Engineer: The target is a phytocyanin domain-containing protein from Cupressales, with this sequence: MVNGRIVVVGGNEKWHFGVNYTDWALKASPFHVRDVLVFKYPRPNGSIFHDVYRLYDYQKFQQCSFRGAKRLAHENSGVDEGFSYALKEKRPHYFACGIHDGIHCSVGMMKFSVQPI

The starting nanobody, numbered sequentially like the target, is: QVQLQESGGGLVQAGGSLRLSCAASGRTSSIAAYGWFRKAPGKEREFVAAIIVGSDTTYYADSVKGRFAFSRDNAKNTVYLQMNSLKPEDTAVYYCVAVQFTEDDSGRYHLDIYWGQGTQVTVSS

Predicted structure:
């Protein structure tokens, strides 16, 4: 198939606290325009849940700051088929979980960047 | 209930080294990760480093990569931040954080976040 591939973020680990997504993204590279990222994560259970943001500012991505950011996927969007995001631009894409005031992003390492070619 | 006690801060000249410690006490089972953050006057609190318990996978802010090393002593419930090649811009209060996951009898998960009181690091030029 010559169209983009469908890639589950984190592979078998899926979208969870404590996974090294930087390492995963390197191993899954290169990414191409038209590739589709799929984020899979469980329904909220107690105080543990996830979401998905795309950040556009590298500094905010590095520091896991979600001030002024718009959520792409809510805590229930990752079940079953998951949340899909099509890569449409060759610019860097910064993805992160914003839960618990960015603690999932910073301490939990739930962030990664990709730049489609 | 987890208590975190930082130590090892102080005054050091640029280029010098310090080692911060963070000792965890109380109900320390099921701590999933430790982190370090820092807060300098006039700046937002910023992420410095994290370590995932079990795998001991570490992650660093770009500003400290190659200079700081985060490690854990499982036997003592203590984590360390070795800070080398210190710069004046590293001056800040450094806070230890612990993230604890627990599952109750009904299968619900609880995530608790514990912060230390901070330790001052001052790097003179």
């Amino acid at each position: 198939m010559v169209n983009g591939r469908i890639v589950v973020v984190g592979g078998n680990e899926k979208w969870h606290f404590g996974v090294n997504y930087t390492d995963w993204a390197l191993k899954a590279s290169p990414f191409h325009v038209r590739d589709v990222l799929v984020f899979k994560y469980p329904r909220p259970n107690g105080s543990i849940f996830h979401d998905v943001y795309r950040l556009y500012d590298y500094q905010k991505f590095q520091q896991c700051s979600f001030r002024g950011a718009k959520r792409l996927a809510h805590e229930n969007s990752g079940v079953d088929e998951g949340f899909s995001y099509a890569l449409k631009e060759k610019r860097p894409h910064y993805f992160a979980c914003g839960i618990h005031d960015g603690i999932h992003c910073s301490v939990g390492m739930m962030k990664f960047s990709v730049q489609p070619i | 209930q987890v208590q975190l006690q930082e130590s090892g801060g102080g005054l050091v000249q640029a280029g010098g080294s310090l080692r911060l410690s963070c000792a965890a006490s109380g109900r320390t089972s099921s701590i999933a990760a430790y982190g370090w953050f820092r807060k300098a006057p006039g700046k937002e609190r910023e992420f410095v480093a994290a370590i995932i318990v079990g795998s001991d996978t570490t992650y660093y802010a770009d500003s400290v990569k190659g200079r700081f090393a985060f490690s854990r002593d499982n036997a003592k419930n203590t984590v360390y931040l070795q800070m080398n090649s210190l710069k004046p811009e590293d001056t800040a209060v450094y806070y230890c954080v612990a993230v604890q996951f627990t599952e109750d009898d009904s299968g619900r998960y609880h995530l608790d976040i514990y912060w230390g009181q901070g330790t001052q690091v001052t790097v003179s030029s």

Analyst: All the structures and outcomes here are model predictions, untested by experiment.

Engineer: Does H110K make the nanobody a better binder?

Analyst: No, a far worse one by prediction. His110, in the binder's CDR3, only grazes the target's Ser47 and Ile48, yet with lysine no reliable pose emerges. Such light contact doesn't explain the loss, though histidine may help shape the loop.

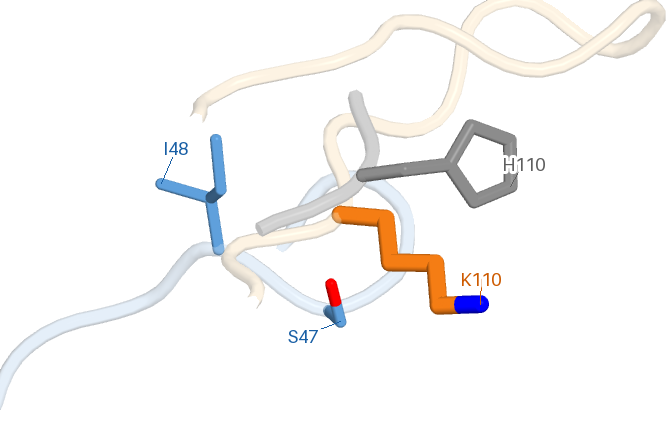
H110K is overlaid on the parent's pose near target Ser47 and Ile48, with the old side chain gray, the new one orange and target residues blue. Here and below, any dashes link polar atoms that lie close in one sampled model; the text goes by what most predictions agree on, which may be fewer bonds.

Engineer: Evaluate A50F/R108H: better, worse or equivalent?

Analyst: Far worse in predicted binding, with no dependable placement on the target. In the parent, Ala50 of CDR2 rests against the target's Val107, while Arg108 of CDR3 brushes the target's Asn45 and Gly46. A phenyl ring may not fit where a methyl group sits, but either replacement could be responsible.

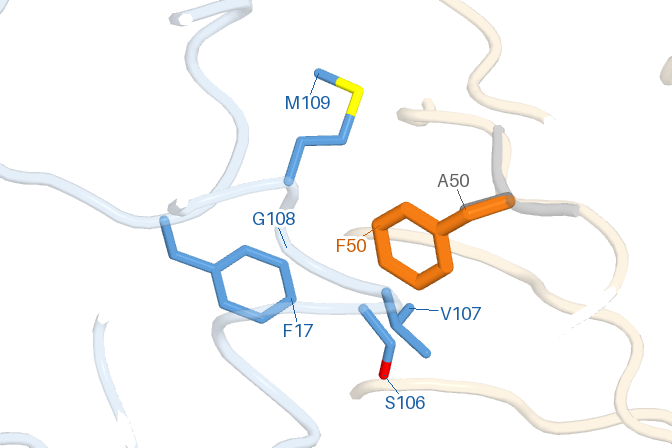
A50F is overlaid on the parent's pose among target Phe17, Ser106, Val107, Gly108 and Met109.

Engineer: For A50I, which way does binding move?

Analyst: Sharply downward, the prediction says, and the pose becomes uncertain. Isoleucine is hydrophobic like alanine, but branched and larger. Since this replacement stands alone, it suggests that the space against the target's Val107 suits only a small side chain.

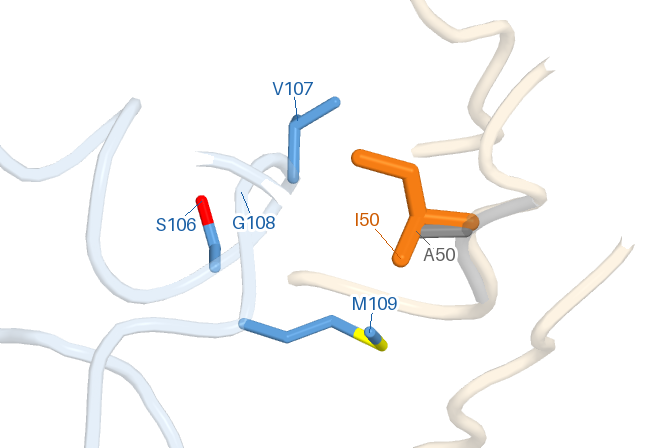
A50I is overlaid on the parent's pose beside target Ser106, Val107, Gly108 and Met109.

Engineer: Does I52F improve binding?

Analyst: No, it's predicted to be about the same, so the parent stays. Ile52 in CDR2 lies against the target's Gly18 and Met109, and phenylalanine extends that to Phe17 and Gly108. The binder's Phe47 and Trp115 also pick up the target's Val107 and Ile103, respectively. But the binder's Ala33 loses target Phe17, and its Thr57 loses target Asn20 and Met109. The ring fits, but the gains and losses seem to cancel.

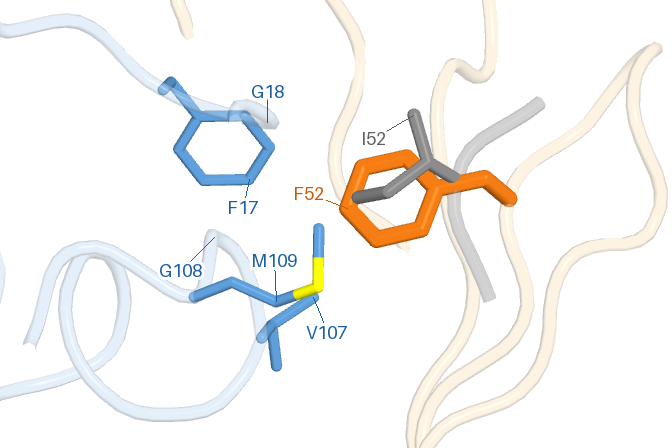
I52F is shown with target Phe17, Gly18, Val107, Gly108 and Met109.

Engineer: How does G35V rate against the parent?

Analyst: As a much worse binder in the model, without a trustworthy pose. Gly35, at the end of CDR1, sits just within reach of the target's Val107. Adding a branched side chain probably crowds that valine or disturbs the nanobody's own packing.

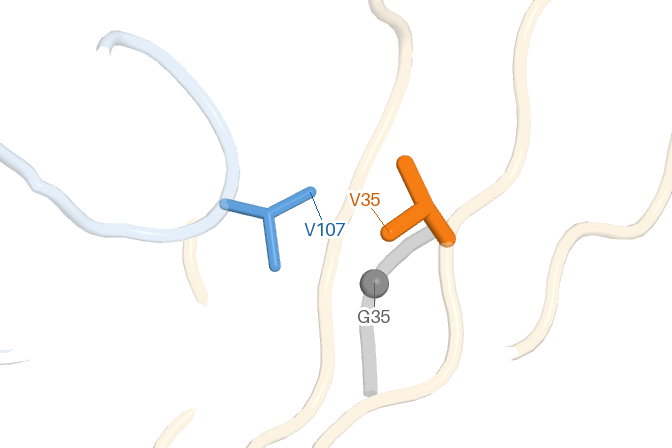
G35V is shown beside target Val107.

Engineer: What is the direction of any change with G35P/G107F?

Analyst: Predicted binding falls steeply, and no convincing complex forms. The binder's Gly35 lies near target Val107, and its Gly107, in CDR3, hydrogen-bonds through the backbone to target Asn45. Proline restricts the backbone, and phenylalanine adds bulk where the loop may need glycine's flexibility. Their effects can't be separated here.

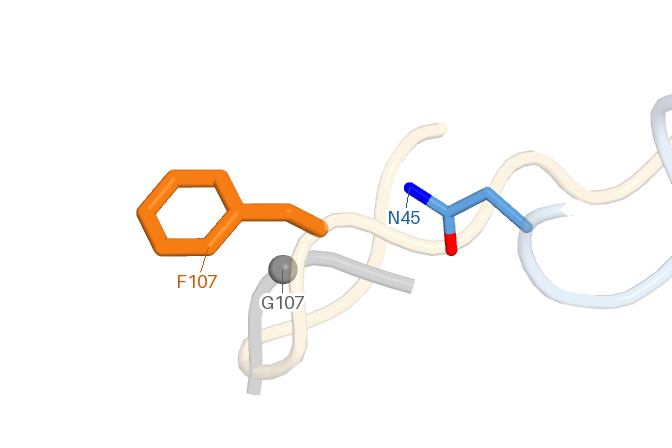
G107F is overlaid on the parent's pose next to target Asn45.

Engineer: Does Y109S make a better binder?

Analyst: No, a far worse one is expected. The binder's Tyr109, in CDR3, leans on the target's Asn45 and Ile48, makes a backbone hydrogen bond with Asn45, and pairs backbone to backbone with Ser47. With serine the nanobody docks differently, and the residue merely skims target Arg67. Serine has the same backbone groups, so the larger side chain probably helps hold them in place.

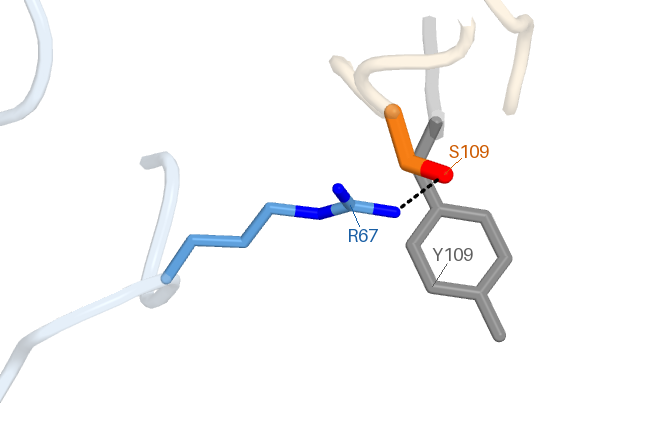
Y109S is shown near target Arg67, with the parent overlaid on the variant's pose.

Engineer: Evaluate F101Q: better, worse or equivalent?

Analyst: Better, by prediction, and it becomes the parent. Phe101 in CDR3 contacts the target's Phe17 and Ile48, whereas glutamine keeps only Ile48. Losing a contact doesn't explain a gain, but a slimmer, flexible side chain may settle here more easily than a rigid ring.

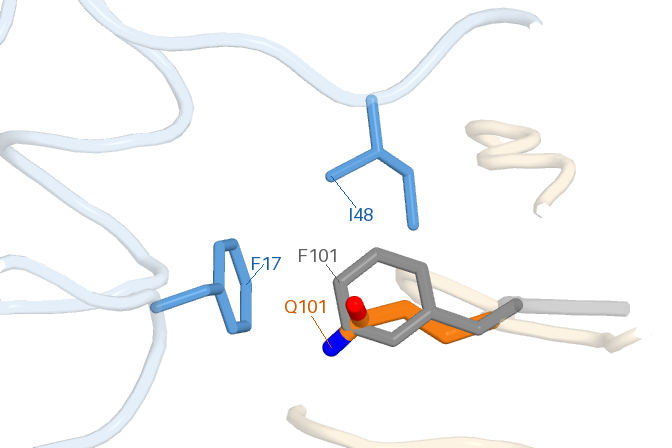
F101Q is shown with target Phe17 and Ile48.

Engineer: Which way does Y109K take binding?

Analyst: Far downward in the prediction. The nanobody shifts to another pose, where its Lys109 forms a salt bridge with the target's Asp101. Tyrosine's packing and backbone bonds along the target's Asn45, Ser47 and Ile48 are gone, and the charge pair apparently can't make up for them.

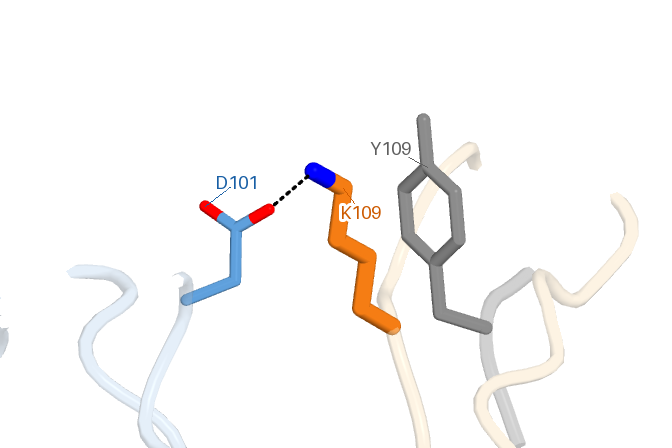
Y109K is shown with target Asp101, with the parent overlaid on the variant's pose.

Engineer: Does S30G/Q101M improve on the parent?

Analyst: Yes, it's predicted to, and both replacements carry forward. Position 30 in CDR1 has no lasting target contact as serine or glycine. The binder's Met101 keeps target Ile48 and regains target Phe17. Methionine plausibly combines glutamine's flexibility with a hydrophobic surface suited to those residues, although an indirect contribution from Gly30 can't be excluded.

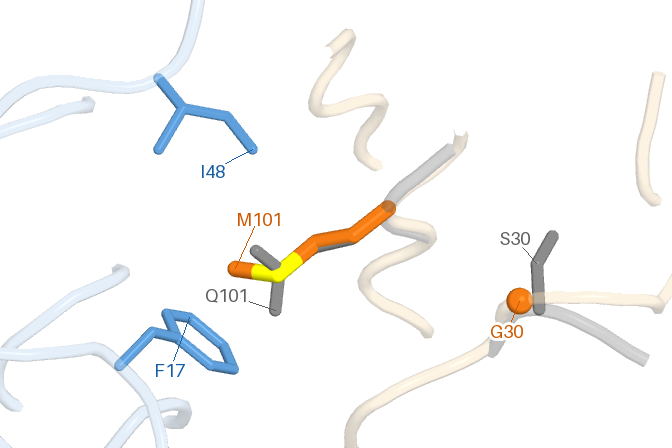
S30G/Q101M is shown with target Phe17 and Ile48.

Engineer: Is A33Y/G107Q better, worse or equivalent?

Analyst: Much worse as modelled, with no credible pose. Ala33 in CDR1 sits against the target's Phe17, and the binder's Gly107 supplies its backbone bond to target Asn45. Tyrosine could overfill the first site, or glutamine could strain the loop at the second, and the pair doesn't reveal which.

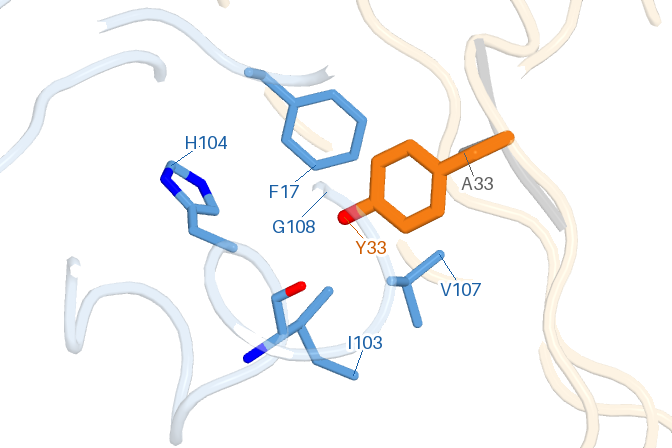
A33Y is overlaid on the parent's pose among target Phe17, Ile103, His104, Val107 and Gly108.

Engineer: For Y109Q, does binding go up, down or nowhere?

Analyst: A long way down, according to the model, which can't place the variant reliably. The parent's Tyr109 covers target Ile48 and makes backbone bonds with target Asn45 and Ser47. Like serine and lysine, glutamine has a polar end and no ring, so it probably offers Ile48 too little hydrophobic surface.

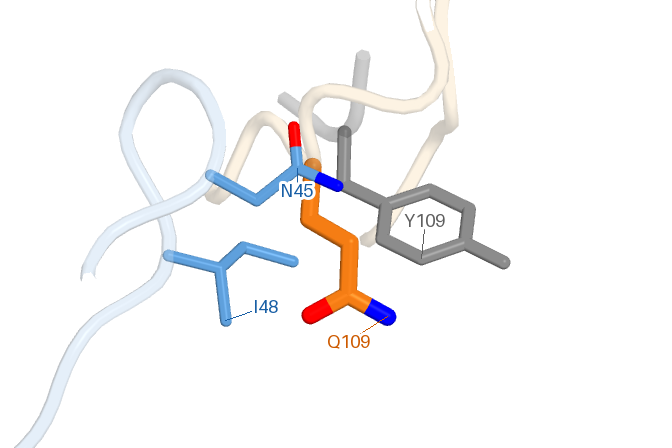
Y109Q is overlaid on the parent's pose beside target Asn45 and Ile48.

Engineer: Does R108E make the nanobody bind better?

Analyst: No, predicted binding is far worse. The binder's Arg108 only skirts the target's Asn45 and Gly46, but with glutamate the pose changes and the residue lies against target Arg67. Reversing the charge may favor that other arrangement or unsettle CDR3. The light original contacts don't account for so large a drop.

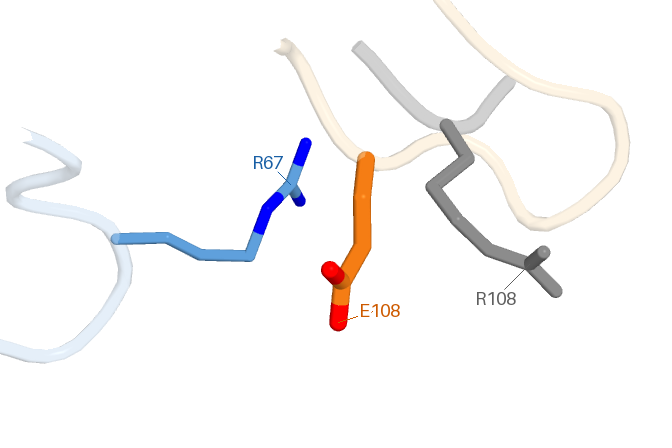
R108E is shown with target Arg67, with the parent overlaid on the variant's pose.

Engineer: Evaluate L111E against the parent.

Analyst: A better binder by prediction, so it becomes the new parent. Leu111 in CDR3 nestles against the target's Ile48, His100 and His104, with a backbone bond to Ser47. Glutamate gives up Ile48 but keeps the backbone bond and the histidine packing, and now hydrogen-bonds to both histidines. Its carboxylate likely satisfies ring nitrogens that leucine could only cover. Elsewhere, the binder's Asp62 gains a hydrogen bond to target Gln62.

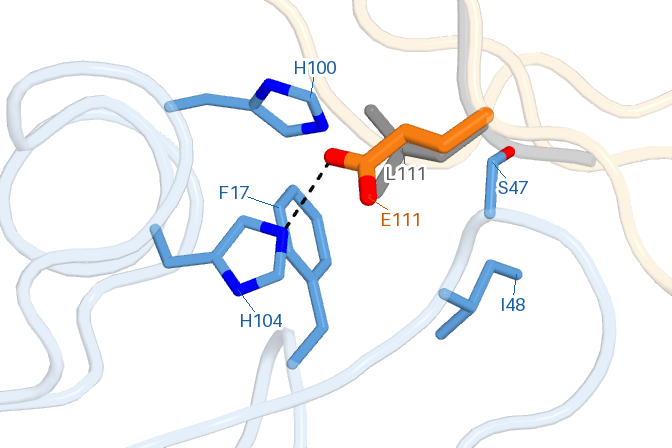
L111E is shown with target Phe17, Ser47, Ile48, His100 and His104.

Engineer: In which direction does I51L shift binding?

Analyst: Neither, as predicted binding is about level, and Ile51 stays. This CDR2 position makes only glancing contact with the target's Met109, as isoleucine or leucine. Exchanging similar hydrophobic side chains seems to change little that the target meets.

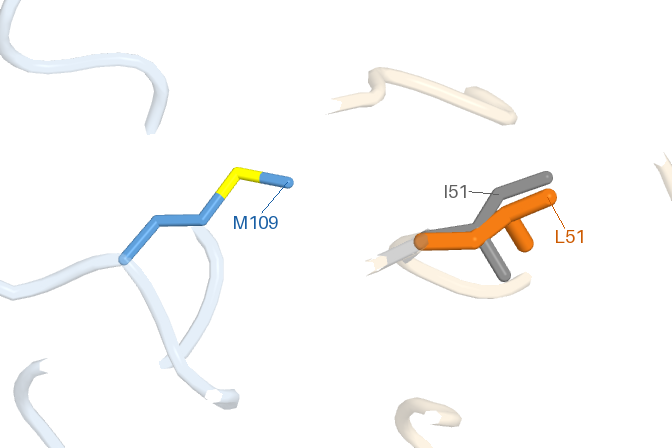
I51L is shown near target Met109.

Engineer: Does A32W/Y109L give a better binder?

Analyst: No, a worse one in the prediction, so the parent stands. Position 32 in CDR1 touches the target's Phe17 as either alanine or tryptophan. The binder's Leu109 preserves tyrosine's packing on target Asn45 and Ile48 and the backbone pairing with Ser47, and adds a backbone bond to Asn45. The binder's Glu111 gains target Ile48, but its Met101 loses target Phe17. Tryptophan may be displacing methionine, though neither replacement is isolated. Leucine retains contacts that the polar replacements at 109 don't, which fits a need for hydrophobic bulk.

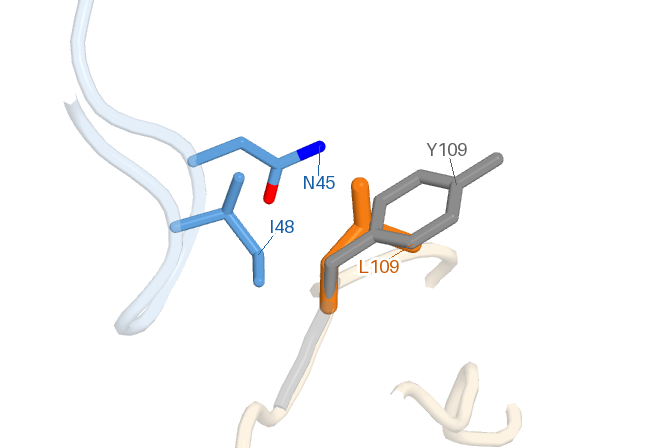
Y109L is shown with target Asn45 and Ile48.

Engineer: Which design comes out best overall?

Analyst: The one carrying S30G/F101M/L111E, which has a confidently modelled interface and is predicted to bind far better than the start: QVQLQESGGGLVQAGGSLRLSCAASGRTSGIAAYGWFRKAPGKEREFVAAIIVGSDTTYYADSVKGRFAFSRDNAKNTVYLQMNSLKPEDTAVYYCVAVQMTEDDSGRYHEDIYWGQGTQVTVSS

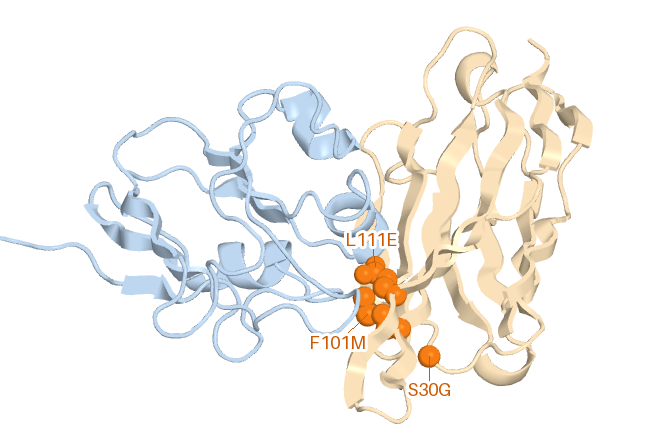
The whole final complex is shown with the target pale blue, the binder pale orange and the side chains that differ from the start as orange spheres.

Engineer: So what does this target want from a binder?

Analyst: The predictions favor a CDR3 that follows the target's loop from Asn45 to Ile48, with backbone bonds from the binder's Gly107, Tyr109 and Glu111. Position 109 appears to need a large, mostly hydrophobic side chain, with tyrosine the best supported. At 111, glutamate suits the target's His100 and His104. At 101, flexible methionine spans the target's Phe17 and Ile48, with the caveat that it arrives alongside Gly30.

Around the target's Val107 and Phe17, the predictions favor keeping the binder's Gly35, Ala50 and, less certainly, Ala33 small. The binder's Ile52, Thr57 and Tyr59 cover target Met109, and position 52 accepts a ring without benefit. The framework contributes too, though no variant probes these contacts: Phe37, Phe47 and Trp115 meet the target's helix from Ile103 to Val107, Glu44 pairs with target Arg67, and Asp62 bonds to target Tyr58 and Gln62.

The changes to avoid, by these predictions, are added bulk at binder positions 35 and 50, small or strongly polar residues at 109, glutamate at 108 and lysine at 110. Those last two show that a residue with hardly any target contact may still be needed to hold the pose.